Nanobody design against the cellobiose-specific PTS IIA component

A helical surface crowded with charged side chains is a hard place to bind. Acids and bases lose their water when covered, so a binder must offer them polar partners while finding enough nonpolar surface to pack against. The site here is such a surface, on the IIA component of a bacterial cellobiose-specific phosphotransferase system (PTS), and the binder is a 124-residue nanobody.

Target sequence: MEEENYTVAFQLITSAGTARSSALMAIEAAREFDFVGAENNMKEASEAICEAHRIQTEMLQQEAAGKPIVLNIILVHAQDHLTMAIETTKNAEEFIHIYKMLKKVTDKLGIENIVED

Starting nanobody: QVKLEESGGGSVQTGGSLRLTCAASGRTVSYRPMGWFRQAPGKEREFVSGISPFGRPTGYADSVKGRFTISRDNAKNTVDLQMNSLKPEDTAIYYCAASDGYRPIREPSDVDYWGQGTQVTVSS

A model of the two together, with the target as the first chain:
Amino acid sequence: MEEENYTVAFQLITSAGTARSSALMAIEAAREFDFVGAENNMKEASEAICEAHRIQTEMLQQEAAGKPIVLNIILVHAQDHLTMAIETTKNAEEFIHIYKMLKKVTDKLGIENIVED
Amino acid sequence: QVKLEESGGGSVQTGGSLRLTCAASGRTVSYRPMGWFRQAPGKEREFVSGISPFGRPTGYADSVKGRFTISRDNAKNTVDLQMNSLKPEDTAIYYCAASDGYRPIREPSDVDYWGQGTQVTVSS
Repeated sequence: MEEENYTVAFQLITSAGTARSSALMAIEAAREFDFVGAENNMKEASEAICEAHRIQTEMLQQEAAGKPIVLNIILVHAQDHLTMAIETTKNAEEFIHIYKMLKKVTDKLGIENIVED
Repeated sequence: QVKLEESGGGSVQTGGSLRLTCAASGRTVSYRPMGWFRQAPGKEREFVSGISPFGRPTGYADSVKGRFTISRDNAKNTVDLQMNSLKPEDTAIYYCAASDGYRPIREPSDVDYWGQGTQVTVSS
């Protein structure tokens, strides 16, 4: 019981971390105008968030069946990670849109590789 | 924000087919889980089908499995529901649904955006 609660929390953190990492890689790919790579990373990010929600649904089903999950600080922390992953992924969508617009502008102007780090 | 608009509803005889289309405007939904619900008169809104952000069907209600097929075209920003072998009990208002938080669509509580609905009537 106690070990299962920590296992669920770490599974949520892992899924959220995968999603956030993939979303950041999508932004990186889009910065280089690699929109196929950006789309592939967004697919991974969205699927990882969907998996985290599946885990949450199983917890809710257990609670509805009279087997409540004991709330602990690591499980609360896992929810913070999921929220951050969702917001990072939404931000990645906007960055991809912006870089697509930038690509159109640079193509029209005949300018290549204007991104400076 | 996102506006969802259903089309393709109408009246058909038992055994007929209809294809519903949900078109999104305002913002692309190509990264969102989506689905279809329906509500018969006097009943609660019930799940019909769901689809992942990139086109994998995520579920069908038992009552429609084998007869209905969900699909999406992210380039056109649309989700379709092909309804075959229609029965009178399929008569309902059909609603397109989308999740903003990447939550798979299975219950009304998973839905952040609803369409206005389209009437499907199946006569004997």

All structures and binding effects come from computer modelling, and none is measured. Numbering is sequential along each chain, with no antibody scheme applied. Swaps are always in the nanobody, and target residues are marked as such. Each mutant is built on and compared with the current lead, initially the starting nanobody.

Mutant 1. The swaps are Y to H at position 31 and R to F at 32 in CDR1, and Y to L at 102 in CDR3. Y31 touches target E39, M42 and E93, R32 forms a salt bridge with target E93, and Y102 lies against target S46, I49, I86, T89 and K90. The mutant comes out far behind in the prediction, with no reliable placement. Removing two large rings and a charge pair together probably costs too much.

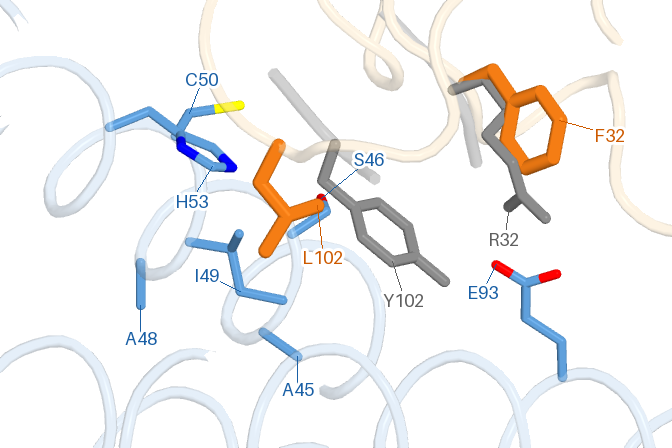
Y to L at 102 and R to F at 32, laid onto the earlier pose near target S46, I49 and E93, with old side chains gray, new ones orange and target residues blue. Here and below, any dashes link polar atoms that lie close in one sampled model; a bond that most other predictions lack is treated as absent in the text.

Mutant 2. S goes to A at position 52 in CDR2, Y to F at 102 and P to E at 104 in CDR3. S52 has no stable contact, Y102 hydrogen-bonds to target E93, and P104 rests on target C50 and H53. Predicted affinity rises, and this becomes the current lead. F102 keeps most of the ring's packing without the hydrogen bond, A52 stays out of contact, and E104 forms a salt bridge with target R54. That charge pair may help, although no swap is isolated.

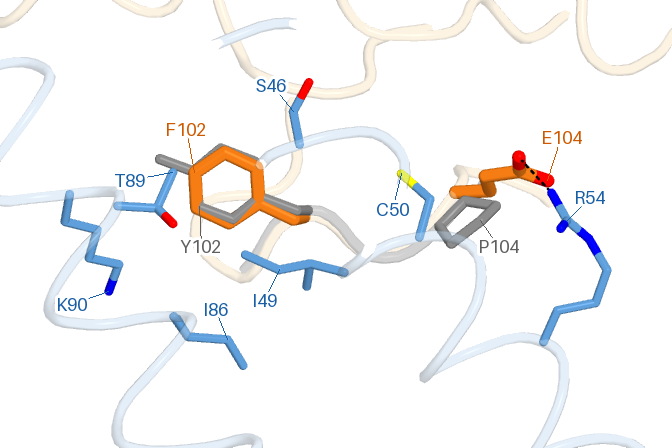
Y to F at 102 and P to E at 104, with target S46, I49, C50, R54 and T89.

Mutant 3. Two swaps fall in CDR2: F to L at position 54 and P to I at 57. F54 contacts target E39, M42 and K43, while P57 has no steady partner. The pair is predicted to improve binding and is carried forward. The nanobody shifts, with L54 against target K43, E44 and E47, and I57 against target E47, C50 and E51. Both backbones hydrogen-bond to target E47. Replacing proline frees a backbone NH, and aliphatic side chains plausibly suit the carbon stems of these charged residues.

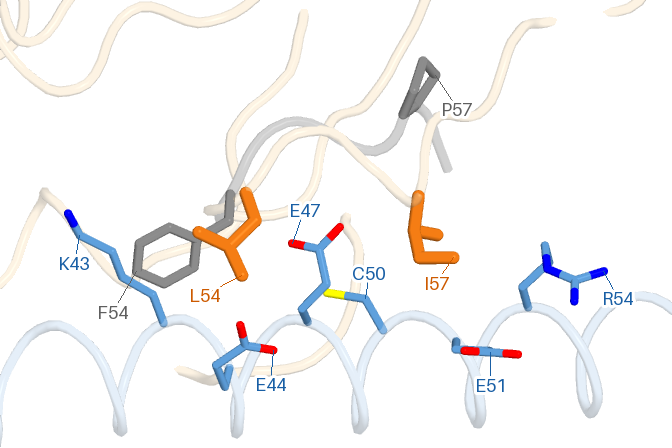
F to L at 54 and P to I at 57, with the old binder laid onto the new pose by target K43, E47, C50 and E51.

Mutant 4. This has T to S at position 28 and M to R at 34 in CDR1, plus R to G at 103 in CDR3. T28 grazes target E93, M34 has no lasting contact, and R103 leans on target H53. Predicted affinity is essentially unchanged, so the current lead stays. S28 and G103 only brush the target, and R34 does not engage it. The R103 side chain appears dispensable.

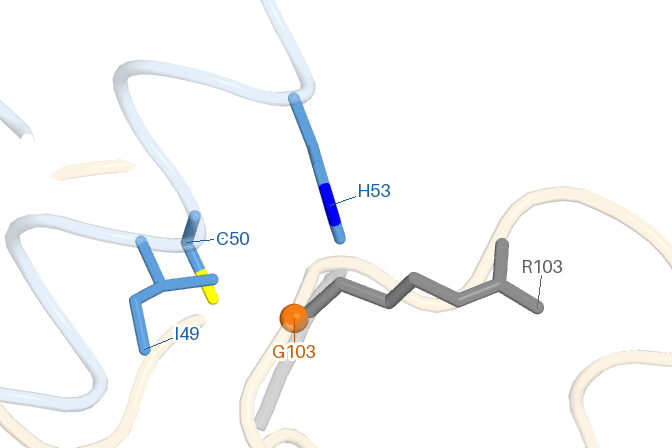
R to G at 103, with target I49, C50 and H53.

Mutant 5. The swaps are A to S at position 52, I to V at 57, D to L at 100 in CDR3 and E to S at 104. In the current lead, A52 and I57 both cover target E47 and C50, D100 has no steady partner, and E104 meets target C50, H53 and R54. The result is a large predicted loss, with no dependable pose. A hydroxyl at the now enclosed position 52 or lost reach at 104 could contribute, but the effects cannot be separated.

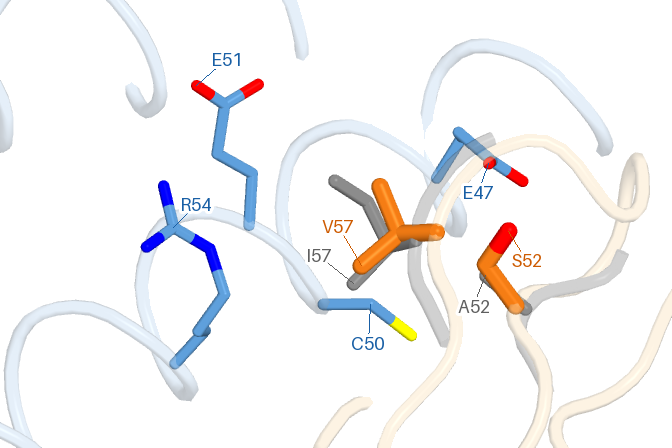
I to V at 57 and A to S at 52, laid onto the earlier pose near target E47, C50, E51 and R54.

Mutant 6. L becomes G at position 54 and I becomes F at 57, replacing the side chains that flank target E47. The mutant is far inferior by the score. G54 retains only its backbone hydrogen bond, F57 touches only target R54, and binder P33 and A52 lose contact with target C50. E104 regains its salt bridge, but that does not appear to offset the loosened packing.

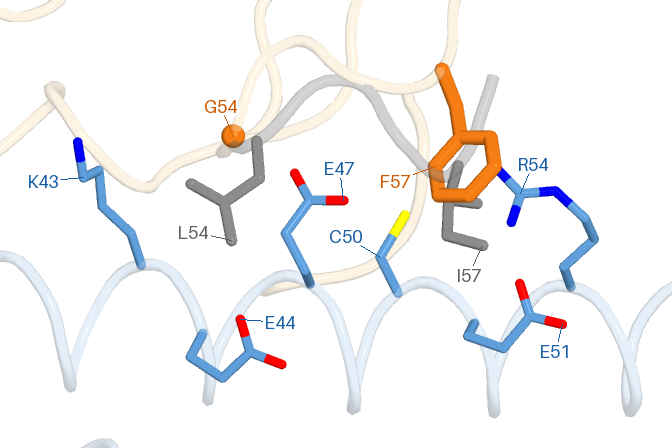
I to F at 57 and L to G at 54, with target K43, E47, C50 and R54.

Mutant 7. Four side chains shrink: L to V at position 54, I to V at 57, R to G at 103 and E to S at 104. The first two pack around target E47 and the others against target H53. Predicted affinity falls steeply, and no trustworthy pose emerges. G103 was tolerated in mutant 4, so suspicion falls on the other swaps or on their combined loss of surface.

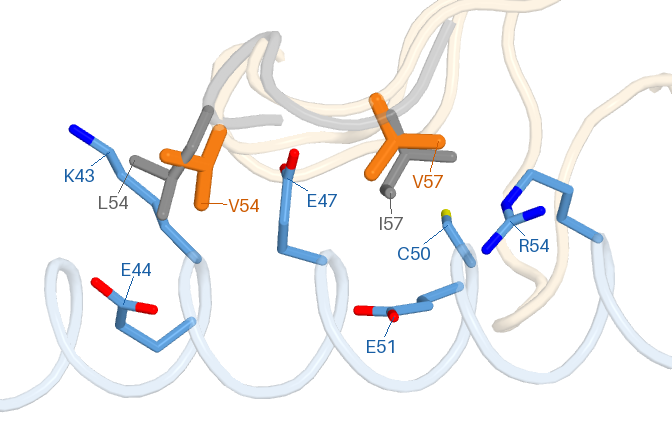
I to V at 57 and L to V at 54, laid onto the earlier pose near target K43, E44, E47 and C50.

Mutant 8. The swaps are L to F at position 54, which contacts target K43, E44 and E47, and E to D at 104, which contacts target C50, H53 and R54. Together they are predicted to impair binding severely. The pose shifts, F54 sits on target E39 and K43, and D104 keeps just a salt bridge with target R54. Two further salt bridges form, but binder S30 and Y31 lose hydrogen bonds. Close fit seems to matter more than added charge pairs.

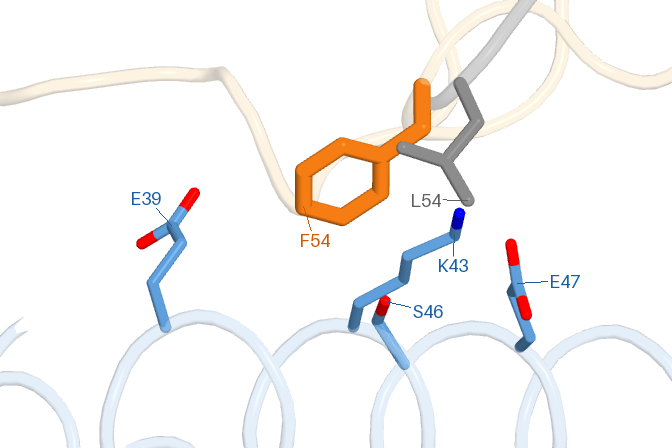
L to F at 54, with the old binder laid onto the new pose by target E39, K43, S46 and E47.

Mutant 9. Three aromatics enter: S to Y at position 30 in CDR1, L to W at 54 and I to Y at 57. S30 hydrogen-bonds to target E39, and the other two to target E47 through their backbones. This mutant trails by a wide margin in the prediction. In a shifted pose, Y30 only skims target E39, W54 meets target K43 and S46, and Y57 meets target R54. All three hydrogen bonds are gone, suggesting that bulky rings keep the loops from seating.

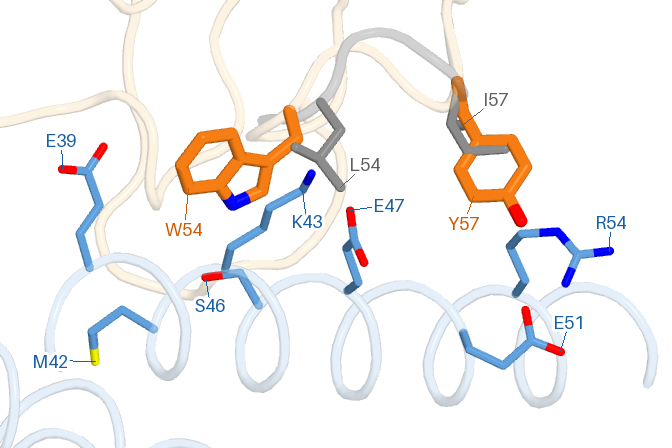
L to W at 54 and I to Y at 57, with the old binder laid onto the new pose by target K43, S46, E47 and R54.

Mutant 10. L goes to F at position 54, F to Y at 102 and R to G at 103. L54 lies along target K43, E44 and E47, F102 touches target M42, S46, I49, T89 and K90, and R103 touches target H53. A heavy predicted loss follows, and the model cannot settle on a pose. F54 and Y102 both occur in the starting nanobody, so they may suit its placement better than the current lead's.

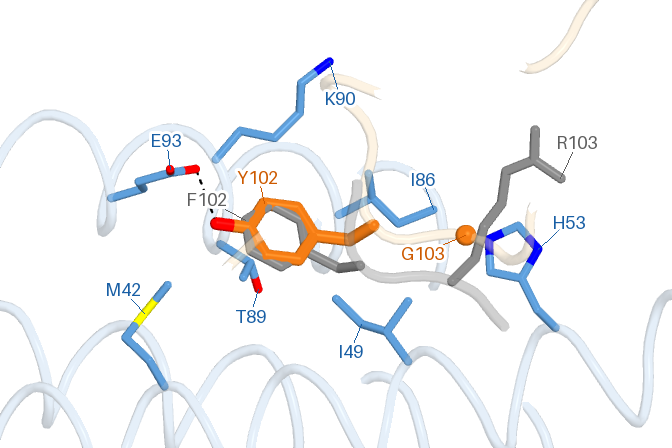
F to Y at 102 and R to G at 103, with target M42, I49, H53, T89 and K90.

Mutant 11. The swaps are T to S at position 28, I to V at 57, D to E at 100 and R to G at 103. T28 grazes target E93, I57 covers target E47, C50 and E51, D100 has no steady contact, and R103 rests on target H53. The mutant comes out ahead in the prediction and becomes the current lead. S28 hydrogen-bonds to target E93, and V57 keeps isoleucine's contacts while adding target R54. E100 stays unengaged and G103 makes only glancing contact. No swap can be credited alone, but valine at 57 is unlikely to explain mutants 5 and 7 by itself.

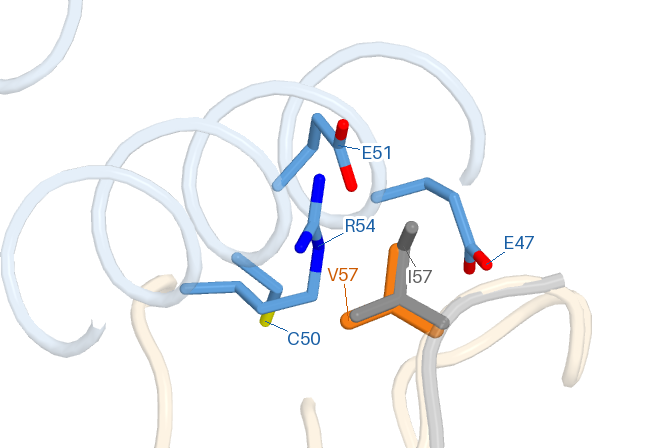
I to V at 57, with target E47, C50, E51 and R54.

Mutant 12. This has R to N at position 27 in CDR1, and R to M at 56 and V to F at 57 in CDR2. R27 has no stable partner, R56 forms a salt bridge with target E44, and both R56 and V57 hold target E47. Predicted affinity drops sharply, with no credible pose. The lost charge pair and another ring at 57 are both plausible causes.

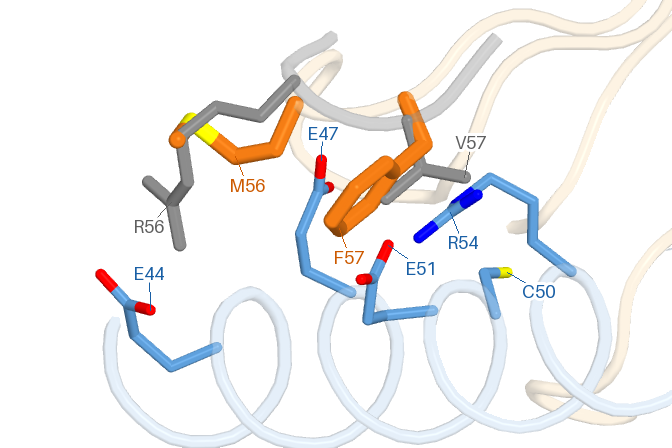
V to F at 57 and R to M at 56, laid onto the earlier pose near target E44, E47, C50 and R54.

Mutant 13. R becomes L at position 27, which lacks steady contacts, and A becomes D at 52, which nestles against target E47 and C50. By the score the mutant is much inferior, and its placement is unresolved. Aspartate would probably crowd this spot and repel target E47, although the swap at 27 may also count.

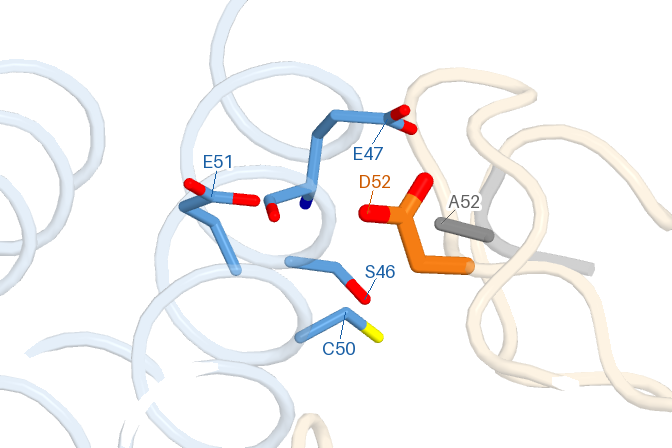
A to D at 52, laid onto the earlier pose near target S46, E47, C50 and E51.

Mutant 14. The swaps are S to Q at position 30 and P to E at 53 in CDR2. S30 hydrogen-bonds to target E39, and P53 sits against target K43 and S46. They are predicted to impair binding greatly, leaving no reliable pose. Glutamine may be too long for the serine's role, while glutamate removes a rigid ring and brings negative charge toward an acid-rich helix.

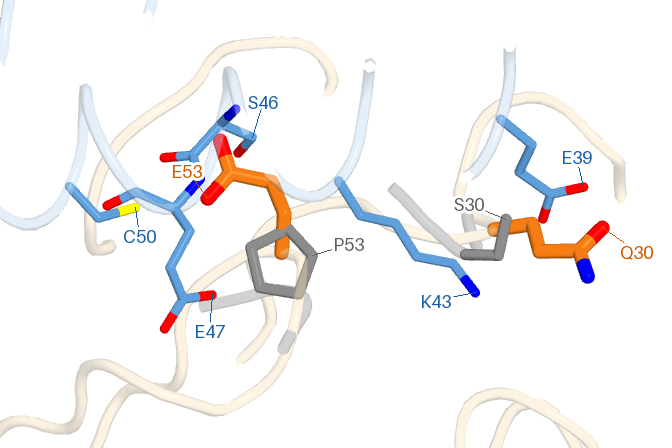
P to E at 53 and S to Q at 30, laid onto the earlier pose near target E39, K43, S46 and E47.

Mutant 15. Three arginines change: R to F at position 27, R to Q at 32 and R to N at 56. R27 has no steady partner, whereas R32 and R56 pair with target E93 and E44 respectively. The prediction puts this mutant far behind, without a convincing pose. Neutral amides cannot form salt bridges, which likely matters on so acidic a surface.

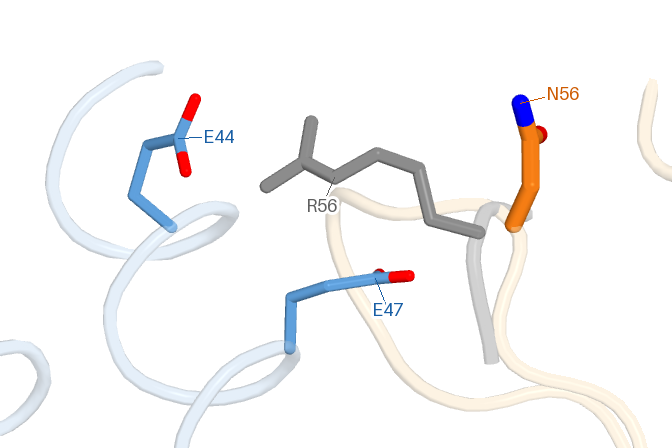
R to N at 56, laid onto the earlier pose near target E44 and E47.

Mutant 16. P goes to E at position 53 and R to Y at 106 in CDR3. P53 contacts target K43 and S46, and R106 only brushes target T57. The predicted loss is large, and no firm pose is found. Mutant 14 shares the swap at 53, making it the stronger suspect, though it is never tested alone.

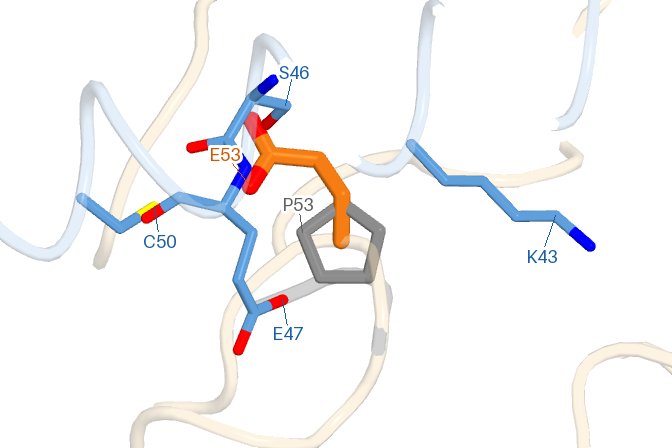
P to E at 53, laid onto the earlier pose near target K43, S46, E47 and C50.

The best design overall is mutant 11, which also carries the swaps of mutants 2 and 3. Its predicted binding is far better than the starting nanobody's, and its interface is modelled with confidence.

Final nanobody: QVKLEESGGGSVQTGGSLRLTCAASGRSVSYRPMGWFRQAPGKEREFVSGIAPLGRVTGYADSVKGRFTISRDNAKNTVDLQMNSLKPEDTAIYYCAASEGFGEIREPSDVDYWGQGTQVTVSS

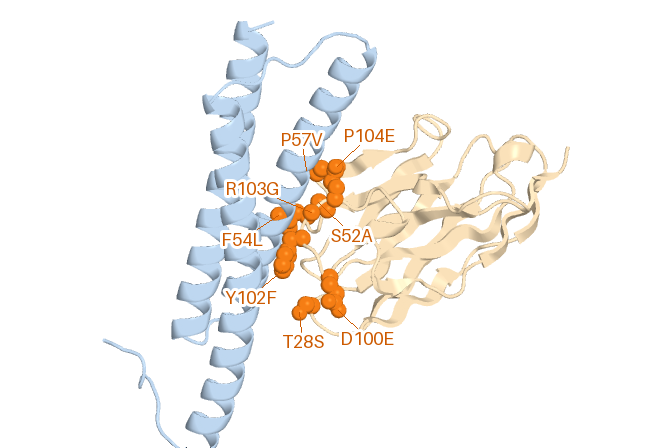
The whole final complex, with the target pale blue, the binder pale orange and side chains that differ from the start as orange spheres.

The predictions favor a compact, largely aliphatic CDR2 fitted along the target helix from K43 to R54. On the binder, that means alanine at 52, proline at 53, leucine at 54 and valine or isoleucine at 57, with the backbones of 54, 56 and 57 hydrogen-bonding to target E47. Two binder rings supply broad packing: Y31 on target M42, K43 and E93, and F102 on target M42, S46, T89, K90 and E93.

Around this core, the favored design answers the target's acids with binder R32 and S28 for target E93, binder R56 for target E44 and binder S30 for target E39. Binder E104 holds target H53 through packing and a backbone hydrogen bond, while position 103 needs no side chain.

The predictions disfavor aromatics at 54 or 57, side chains smaller than leucine at 54, acids at 52 or 53, shorter residues at 104, and removal of the arginines at 32 and 56. Each of these patterns comes from mutants with several swaps, so they are best treated as inferences about individual positions.